Tuning a minibinder against a plasmid maintenance system killer protein

The surface this binder covers on the bacterial plasmid maintenance system killer protein runs from the N-terminus across neighbouring helices and a loop, mixing hydrophobic side chains, charges and exposed backbone. The binder, 88 residues long, meets it with its second and third helices.

Target sequence: MIKDFKDKGLSELFETGKTSKIDQKMHQRIKVRLDRLEQAASPSDMRLPGFNFHPLSGFNPTRYTVHVNGPWCITFEFLNGDAYNVDFEQYH

Starting binder: MSEKARYFKNVLKGAKRAVKEGLPLLPEDQIKAGDDSDSQQFRFLMLRHADAGRRMRREGATEETKERLDRIAKNIDKIIDKVIKDEQ

The predicted pose of the binder on its target:
């Protein structure tokens, strides 16, 4: 279960289905990924085609990433079936 | 009130009843909504409502699981109110 967000656009999109803070072209791909993350029992449940799921180097606790579109990724920490500090970040 | 707004109200009312009475919760393919922005928003939140209801059944009616379910329902009500307002 997603317990908290760092990004307000993601939080708005997940809670209300709409936000002005994120380009609408990305909304459906974000919704699919957040829905999967909400249901995930472990980080590996996010290892799906097109998600490019992997851990990020240099974080403690471990942060994971899934790709959304272009440089944009959803990042998160995961512990005991719950996702924390879910963020929307540009990576290259 | 339009046919769309009446349908959304009836779907939400049925989902609330299903949660309260322990009835089967609606799967995604049971929600007959159009491709417009409000309908896609409604479909998304209805699926989250069903998922939150299933989680509450698995984990119990805790303060957290009840609050999450109620918050989603309130946000669905806001979509319905917007649809009604836009038609006036």
């Amino acid at each position: 279960m997603i317990k908290d967000f760092k990004d307000k656009g993601l939080s708005e999109l997940f809670e209300t289905g709409k936000t002005s803070k994120i380009d609408q072209k990305m909304h459906q791909r974000i919704k699919v990924r957040l829905d999967r993350l909400e249901q995930a029992a472990s980080p590996s449940d996010m290892r799906l085609p097109g998600f490019n799921f992997h851990p990020l180097s240099g974080f403690n606790p471990t942060r994971y990433t899934v790709h959304v579109n272009g440089p944009w990724c959803i990042t998160f920490e995961f512990l005991n079936g719950d996702a924390y500090n879910v963020d929307f970040e540009q990576y290259h | 009130m339009s046919e769309k707004a009446r349908y959304f109200k009836n779907v939400l009312k049925g989902a609330k009843r299903a949660v309260k009475e322990g009835l089967p919760l609606l799967p995604e393919d049971q929600i007959k909504a159009g491709d417009d922005s409000d309908s896609q928003q409604f479909r998304f939140l209805m699926l989250r409502h069903a998922d939150a209801g299933r989680r509450m059944r698995r984990e119990g009616a805790t303060e957290e699981t009840k609050e999450r379910l109620d918050r989603i329902a309130k946000n669905i009500d806001k979509i319905i109110d917007k649809v009604i307002k836009d038609e006036q």

Every structure and binding effect here is computed, not measured. Each step mutates the best design so far, called the parent.

1. What does R55V+E64F+R68K do? The binder's Arg55 and Arg68 both lie against target Met1. Arg55 hydrogen-bonds to the backbone of target Glu38, while Arg68 pairs with that glutamate's charge and bonds to the backbone of target Ile2. Binder Glu64 forms a salt bridge with target Lys3. Result: The variant comes out far behind in the prediction, with no reliable bound arrangement. Disrupting this polar network is the likely cause, though no single mutation can be blamed.

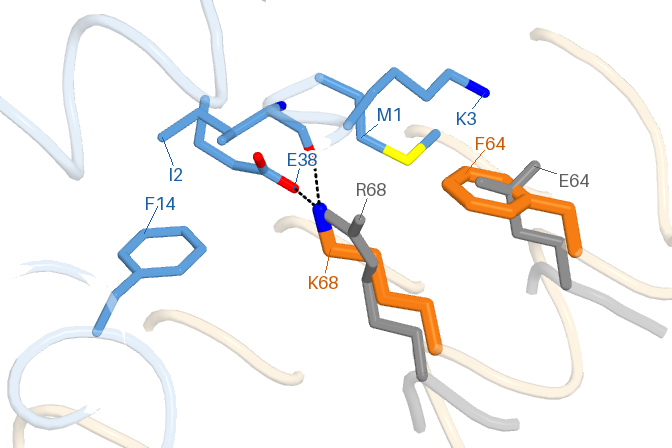
R68K and E64F near target Met1, Ile2, Lys3 and Glu38, with old side chains gray, new ones orange and target residues blue. Each close-up shows one of several predicted models, with close polar atoms joined by dashes; only those that persist from model to model count as bonds in the text.

2. How does R55H+R71V fare? It replaces binder Arg55, which meets target Met1 and Glu38, and Arg71 on helix 3, the salt-bridge partner of target Glu15. Result: Predicted binding drops sharply, and the binder's placement becomes uncertain. Both replacements probably lack the reach and charge that suit this acidic surface.

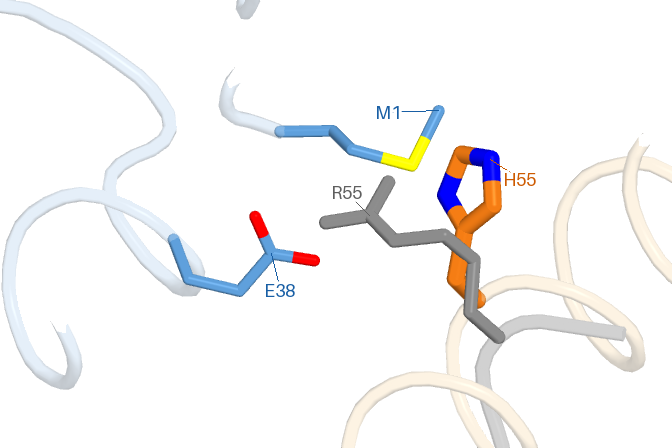
R55H beside target Met1 and Glu38.

3. What about F44L+R68E? Binder Phe44, on helix 2, nestles against target Phe14, Gly17 and Lys31, and binder Arg68 pairs with target Glu38. Result: The pair is predicted to diminish binding greatly, and no dependable complex emerges. Leucine loses the flat ring and glutamate would face a like charge, so either could be responsible.

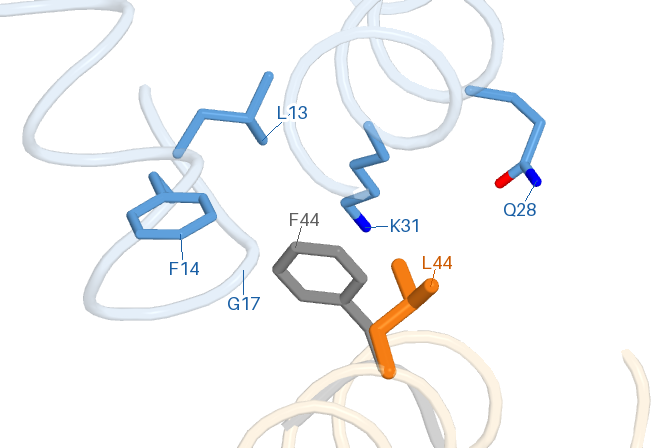
F44L laid onto the parent's pose, near target Phe14, Gly17 and Lys31.

4. Does A52L make a difference? Binder Ala52 sits on helix 2 without a lasting target contact. Result: The variant comes out ahead in the prediction and becomes the parent. Leucine makes no consistent contact either, so the contacts leave the gain unexplained.

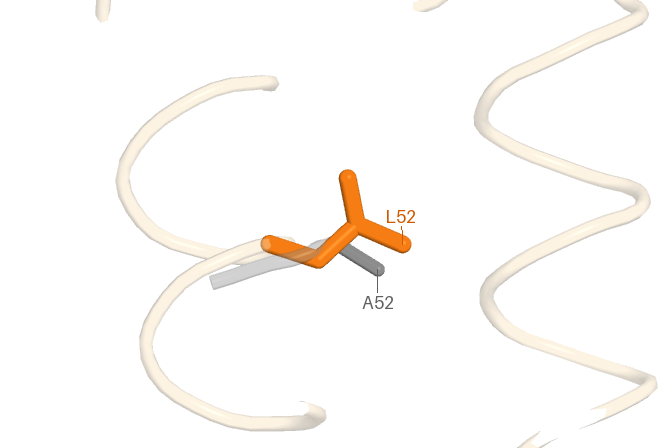
A52L, with no target residue close enough to draw.

5. What follows from V11A+D29S? Neither the binder's Val11, on helix 1, nor its loop residue Asp29 regularly touches the target. Result: Together they are predicted to boost binding, and both are kept. The new residues also stay off the interface, so any benefit may act through the binder's own fold.

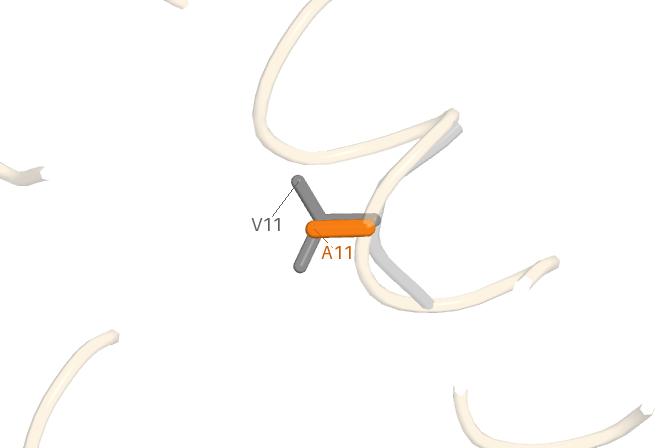
V11A, with no target residue in drawing range.

6. What happens with R71P? Binder Arg71 reaches from helix 3 to pair with target Glu15. Result: This one lands far behind the parent in the prediction. Proline makes no persistent target contact, although binder Glu64 now touches target Met1. The lost salt bridge and proline's tendency to disrupt helices are both plausible causes.

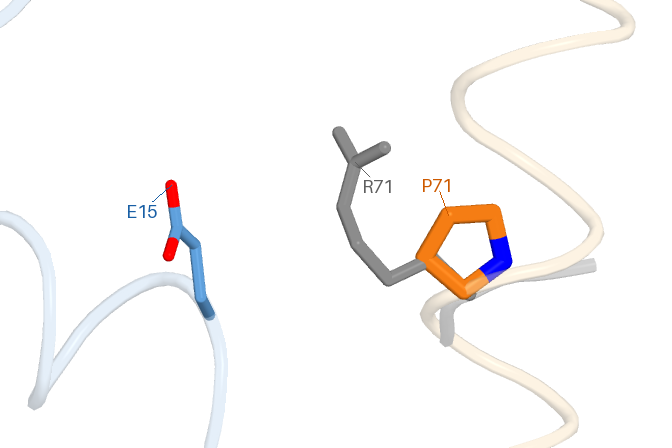
R71P beside target Glu15.

7. How does helix 2 take R48Y+L52W? Binder Arg48 rests on target Phe14 and hydrogen-bonds to its backbone, while binder Leu52 only grazes target Met1. Result: Modelled binding falls steeply, leaving no trustworthy placement. Tyrosine may fail to reproduce arginine's backbone bond, or the two large rings may crowd the interface.

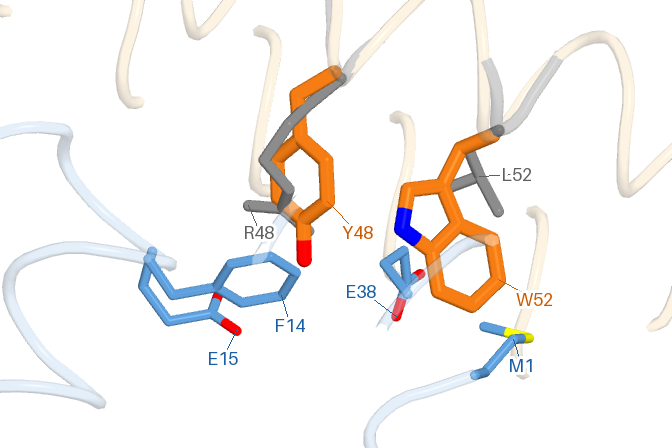
R48Y and L52W laid onto the parent's pose, near target Met1, Phe14, Glu15 and Glu38.

8. What does D51N change? Binder Asp51, on helix 2, hydrogen-bonds to target Gln39 and lies near the like charge of target Asp35. Result: The mutation is predicted to boost binding and joins the parent. Asn51 bonds to target Asp35 instead of Gln39. An amide of nearly the same size probably helps by replacing a repelling charge with a hydrogen-bond donor.

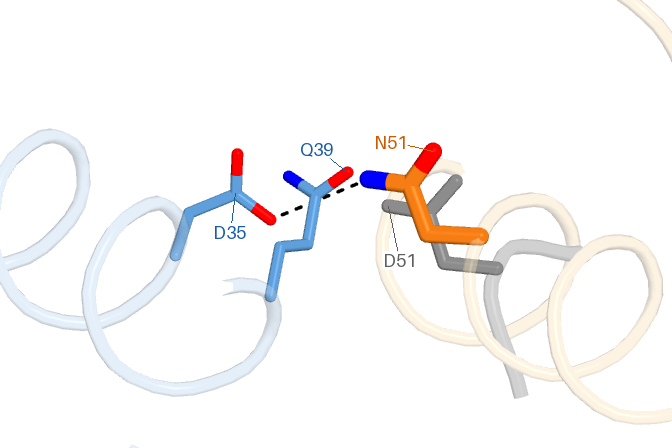
D51N beside target Asp35 and Gln39.

9. What is the effect of F44M? The ring of binder Phe44 lies against target Phe14, Gly17 and Lys31. Result: The prediction puts the variant far behind, without a convincing complex. Methionine is also hydrophobic, which suggests that this site needs the ring's broad, rigid shape.

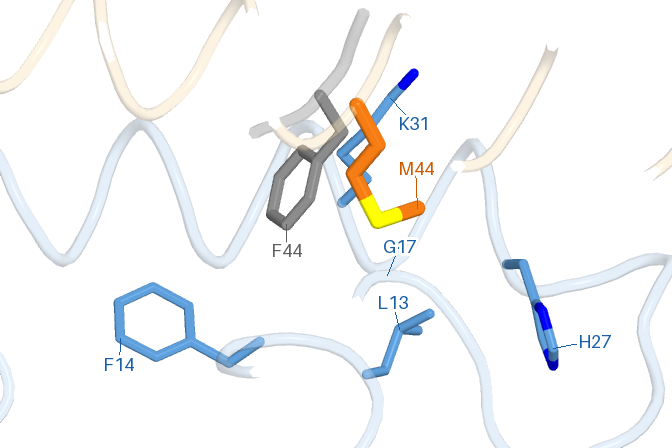
F44M among target Leu13, Phe14, Gly17, His27 and Lys31.

10. Does S29D matter? It restores the original aspartate at binder Ser29, a loop position off the interface. Result: Predicted binding is essentially unchanged, and the parent keeps serine. Aspartate again finds no regular partner, which points to V11A as the likelier source of the gain in step 5.

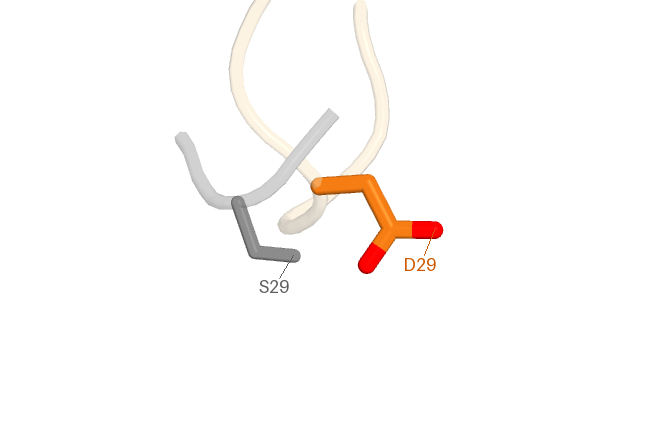
S29D, with no target residue near enough to show.

11. Where does R48N lead? Binder Arg48 both covers target Phe14 and bonds to its backbone. Result: A large loss of binding is predicted. Asn48 only brushes target Phe14 and Asp35, and the backbone bond is gone. Asparagine can donate hydrogen bonds but seems too short to deliver this one.

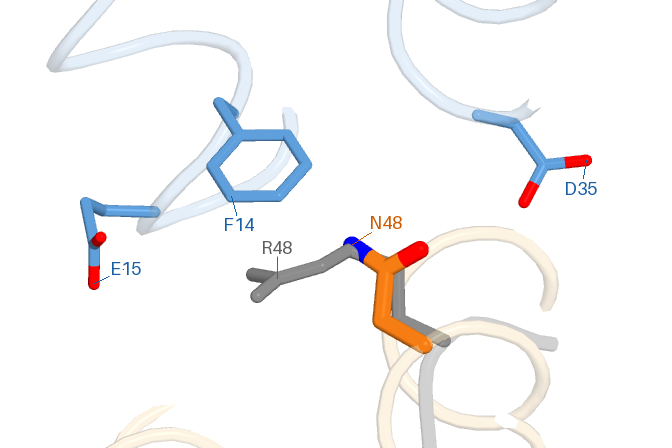
R48N near target Phe14, Glu15 and Asp35.

12. How about Q41N+F44E+R55Q, all on helix 2? Binder Gln41 bonds to the backbone of target Thr16 and lies along target Thr16, Gly17 and Lys18. Binder Phe44 covers the target's Phe14 patch, and binder Arg55 meets target Met1 and Glu38. Result: The trio trails far behind in the prediction and cannot be placed reliably. Putting a charge on the hydrophobic patch is a likely cost, though shortening the other two side chains may contribute.

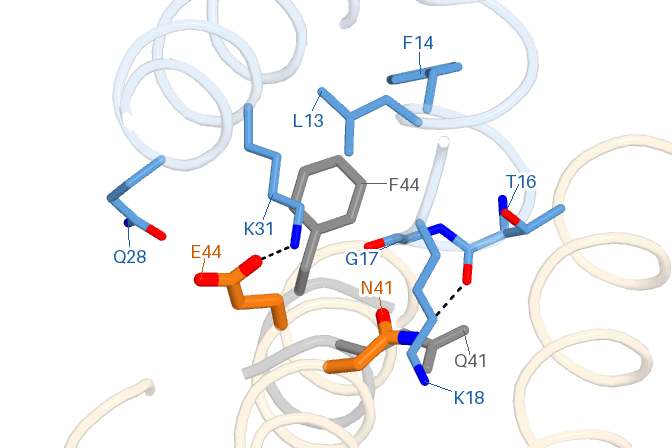
Q41N and F44E near target Phe14, Thr16, Gly17, Lys18 and Lys31.

13. What comes of L26P+D77E+I79V? The binder's Leu26 lies in a loop and its Asp77 and Ile79 on helix 3, none in sustained contact with the target. Result: The combination comes out ahead in the prediction and is carried forward. The new residues remain off the interface, but binder Asn75 now leans on target Thr16, and binder Glu28 approaches the like-charged target Asp35. A subtle repositioning may explain the gain, which cannot be assigned to one mutation.

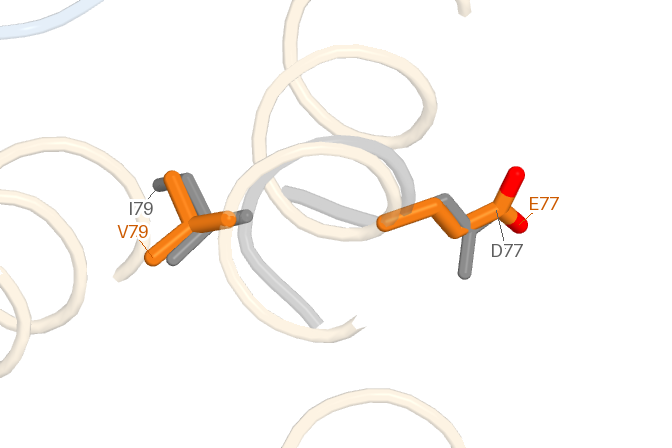
I79V and D77E, with no target residue close enough to draw.

14. What does R48F+E64Q bring? Binder Arg48 holds target Phe14, and binder Glu64 pairs with target Lys3. Result: These mutations are predicted to diminish binding severely, and the bound arrangement is uncertain. Phenylalanine cannot donate the backbone bond and glutamine cannot form a salt bridge, so both may cost something.

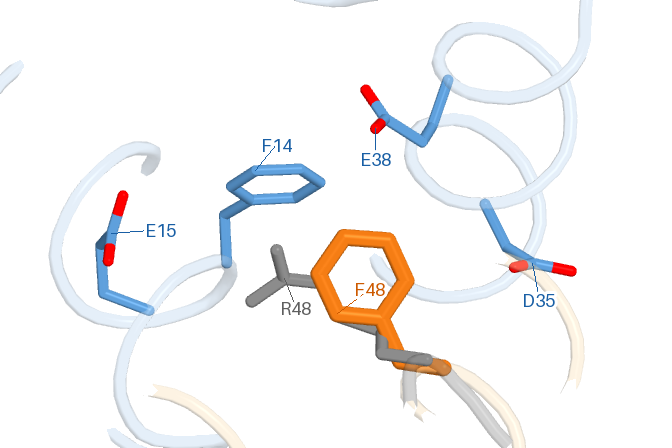
R48F near target Phe14, Glu15, Asp35 and Glu38.

15. How does R48H+R55E compare? These binder arginines bond to the target backbone at Phe14 and Glu38, respectively. Result: In the prediction it falls far behind, with no credible docking. Histidine probably lacks the reach, while glutamate cannot donate the bond and adds negative charge near target Glu38.

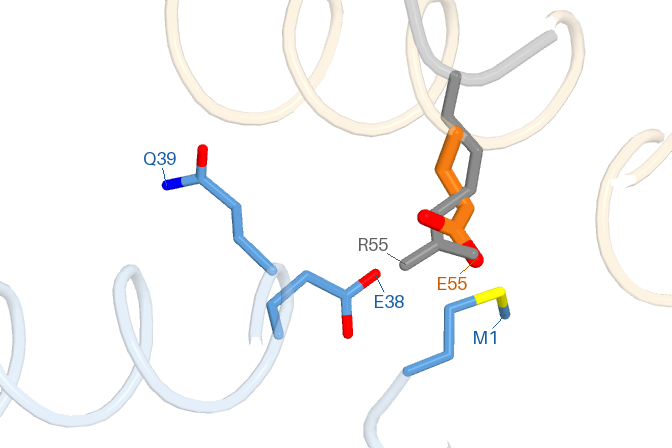
R55E beside target Met1, Glu38 and Gln39.

16. What happens with F44Y+L45I+R68E? Binder Phe44 sits on the target's Phe14 patch, binder Leu45 touches target Thr16, and binder Arg68 engages target Met1, Ile2 and Glu38, close to the like charge of target Lys3. Result: Computed binding is greatly diminished, and no reliable complex forms. Reversing the charge opposite target Glu38 is a suspect, as in step 3, but the added hydroxyl or isoleucine's branching could also fit poorly.

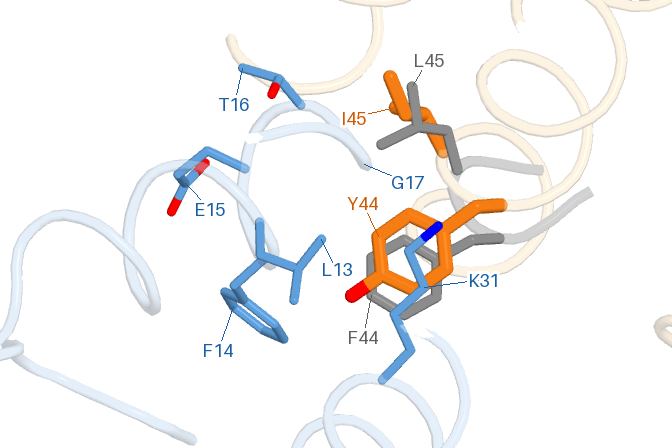
F44Y and L45I near target Phe14, Thr16, Gly17 and Lys31.

The best design is the parent from step 13, carrying V11A+L26P+D29S+D51N+A52L+D77E+I79V. It comes out far ahead of the start in the prediction, with a confidently modelled interface.

Final binder: MSEKARYFKNALKGAKRAVKEGLPLPPESQIKAGDDSDSQQFRFLMLRHANLGRRMRREGATEETKERLDRIAKNIEKVIDKVIKDEQ

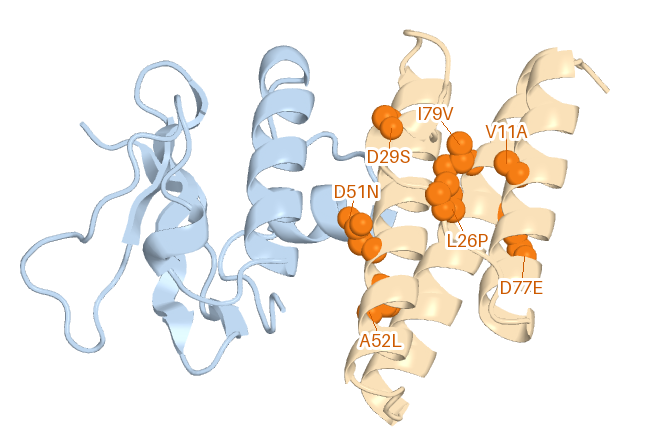
The whole final complex, with the target pale blue, the binder pale orange and side chains that differ from the start as orange spheres.

So what does this target want? On binder helix 2, the predictions favor a phenylalanine ring at position 44 against target Phe14, Gly17 and Lys31, a long arginine at 48 to reach the backbone of target Phe14, and a neutral amide at 51 facing target Asp35. Single mutations support each of these, along with keeping binder Arg71 opposite target Glu15.

The predictions also favor retaining the binder's Gln41 and Leu45 near target Thr16, and its Arg55, Glu64 and Arg68 around the target's N-terminus and Glu38, though these change only in combinations. Binder Asn75, never mutated, adds a bond to the backbone of target Glu15. The modelled gains come from easing a charge clash and from changes outside the main contacts. The predictions argue against shortening the interface arginines, losing the ring at binder position 44, setting acids opposite the target's acids, or placing proline in the contact stretch of helix 3.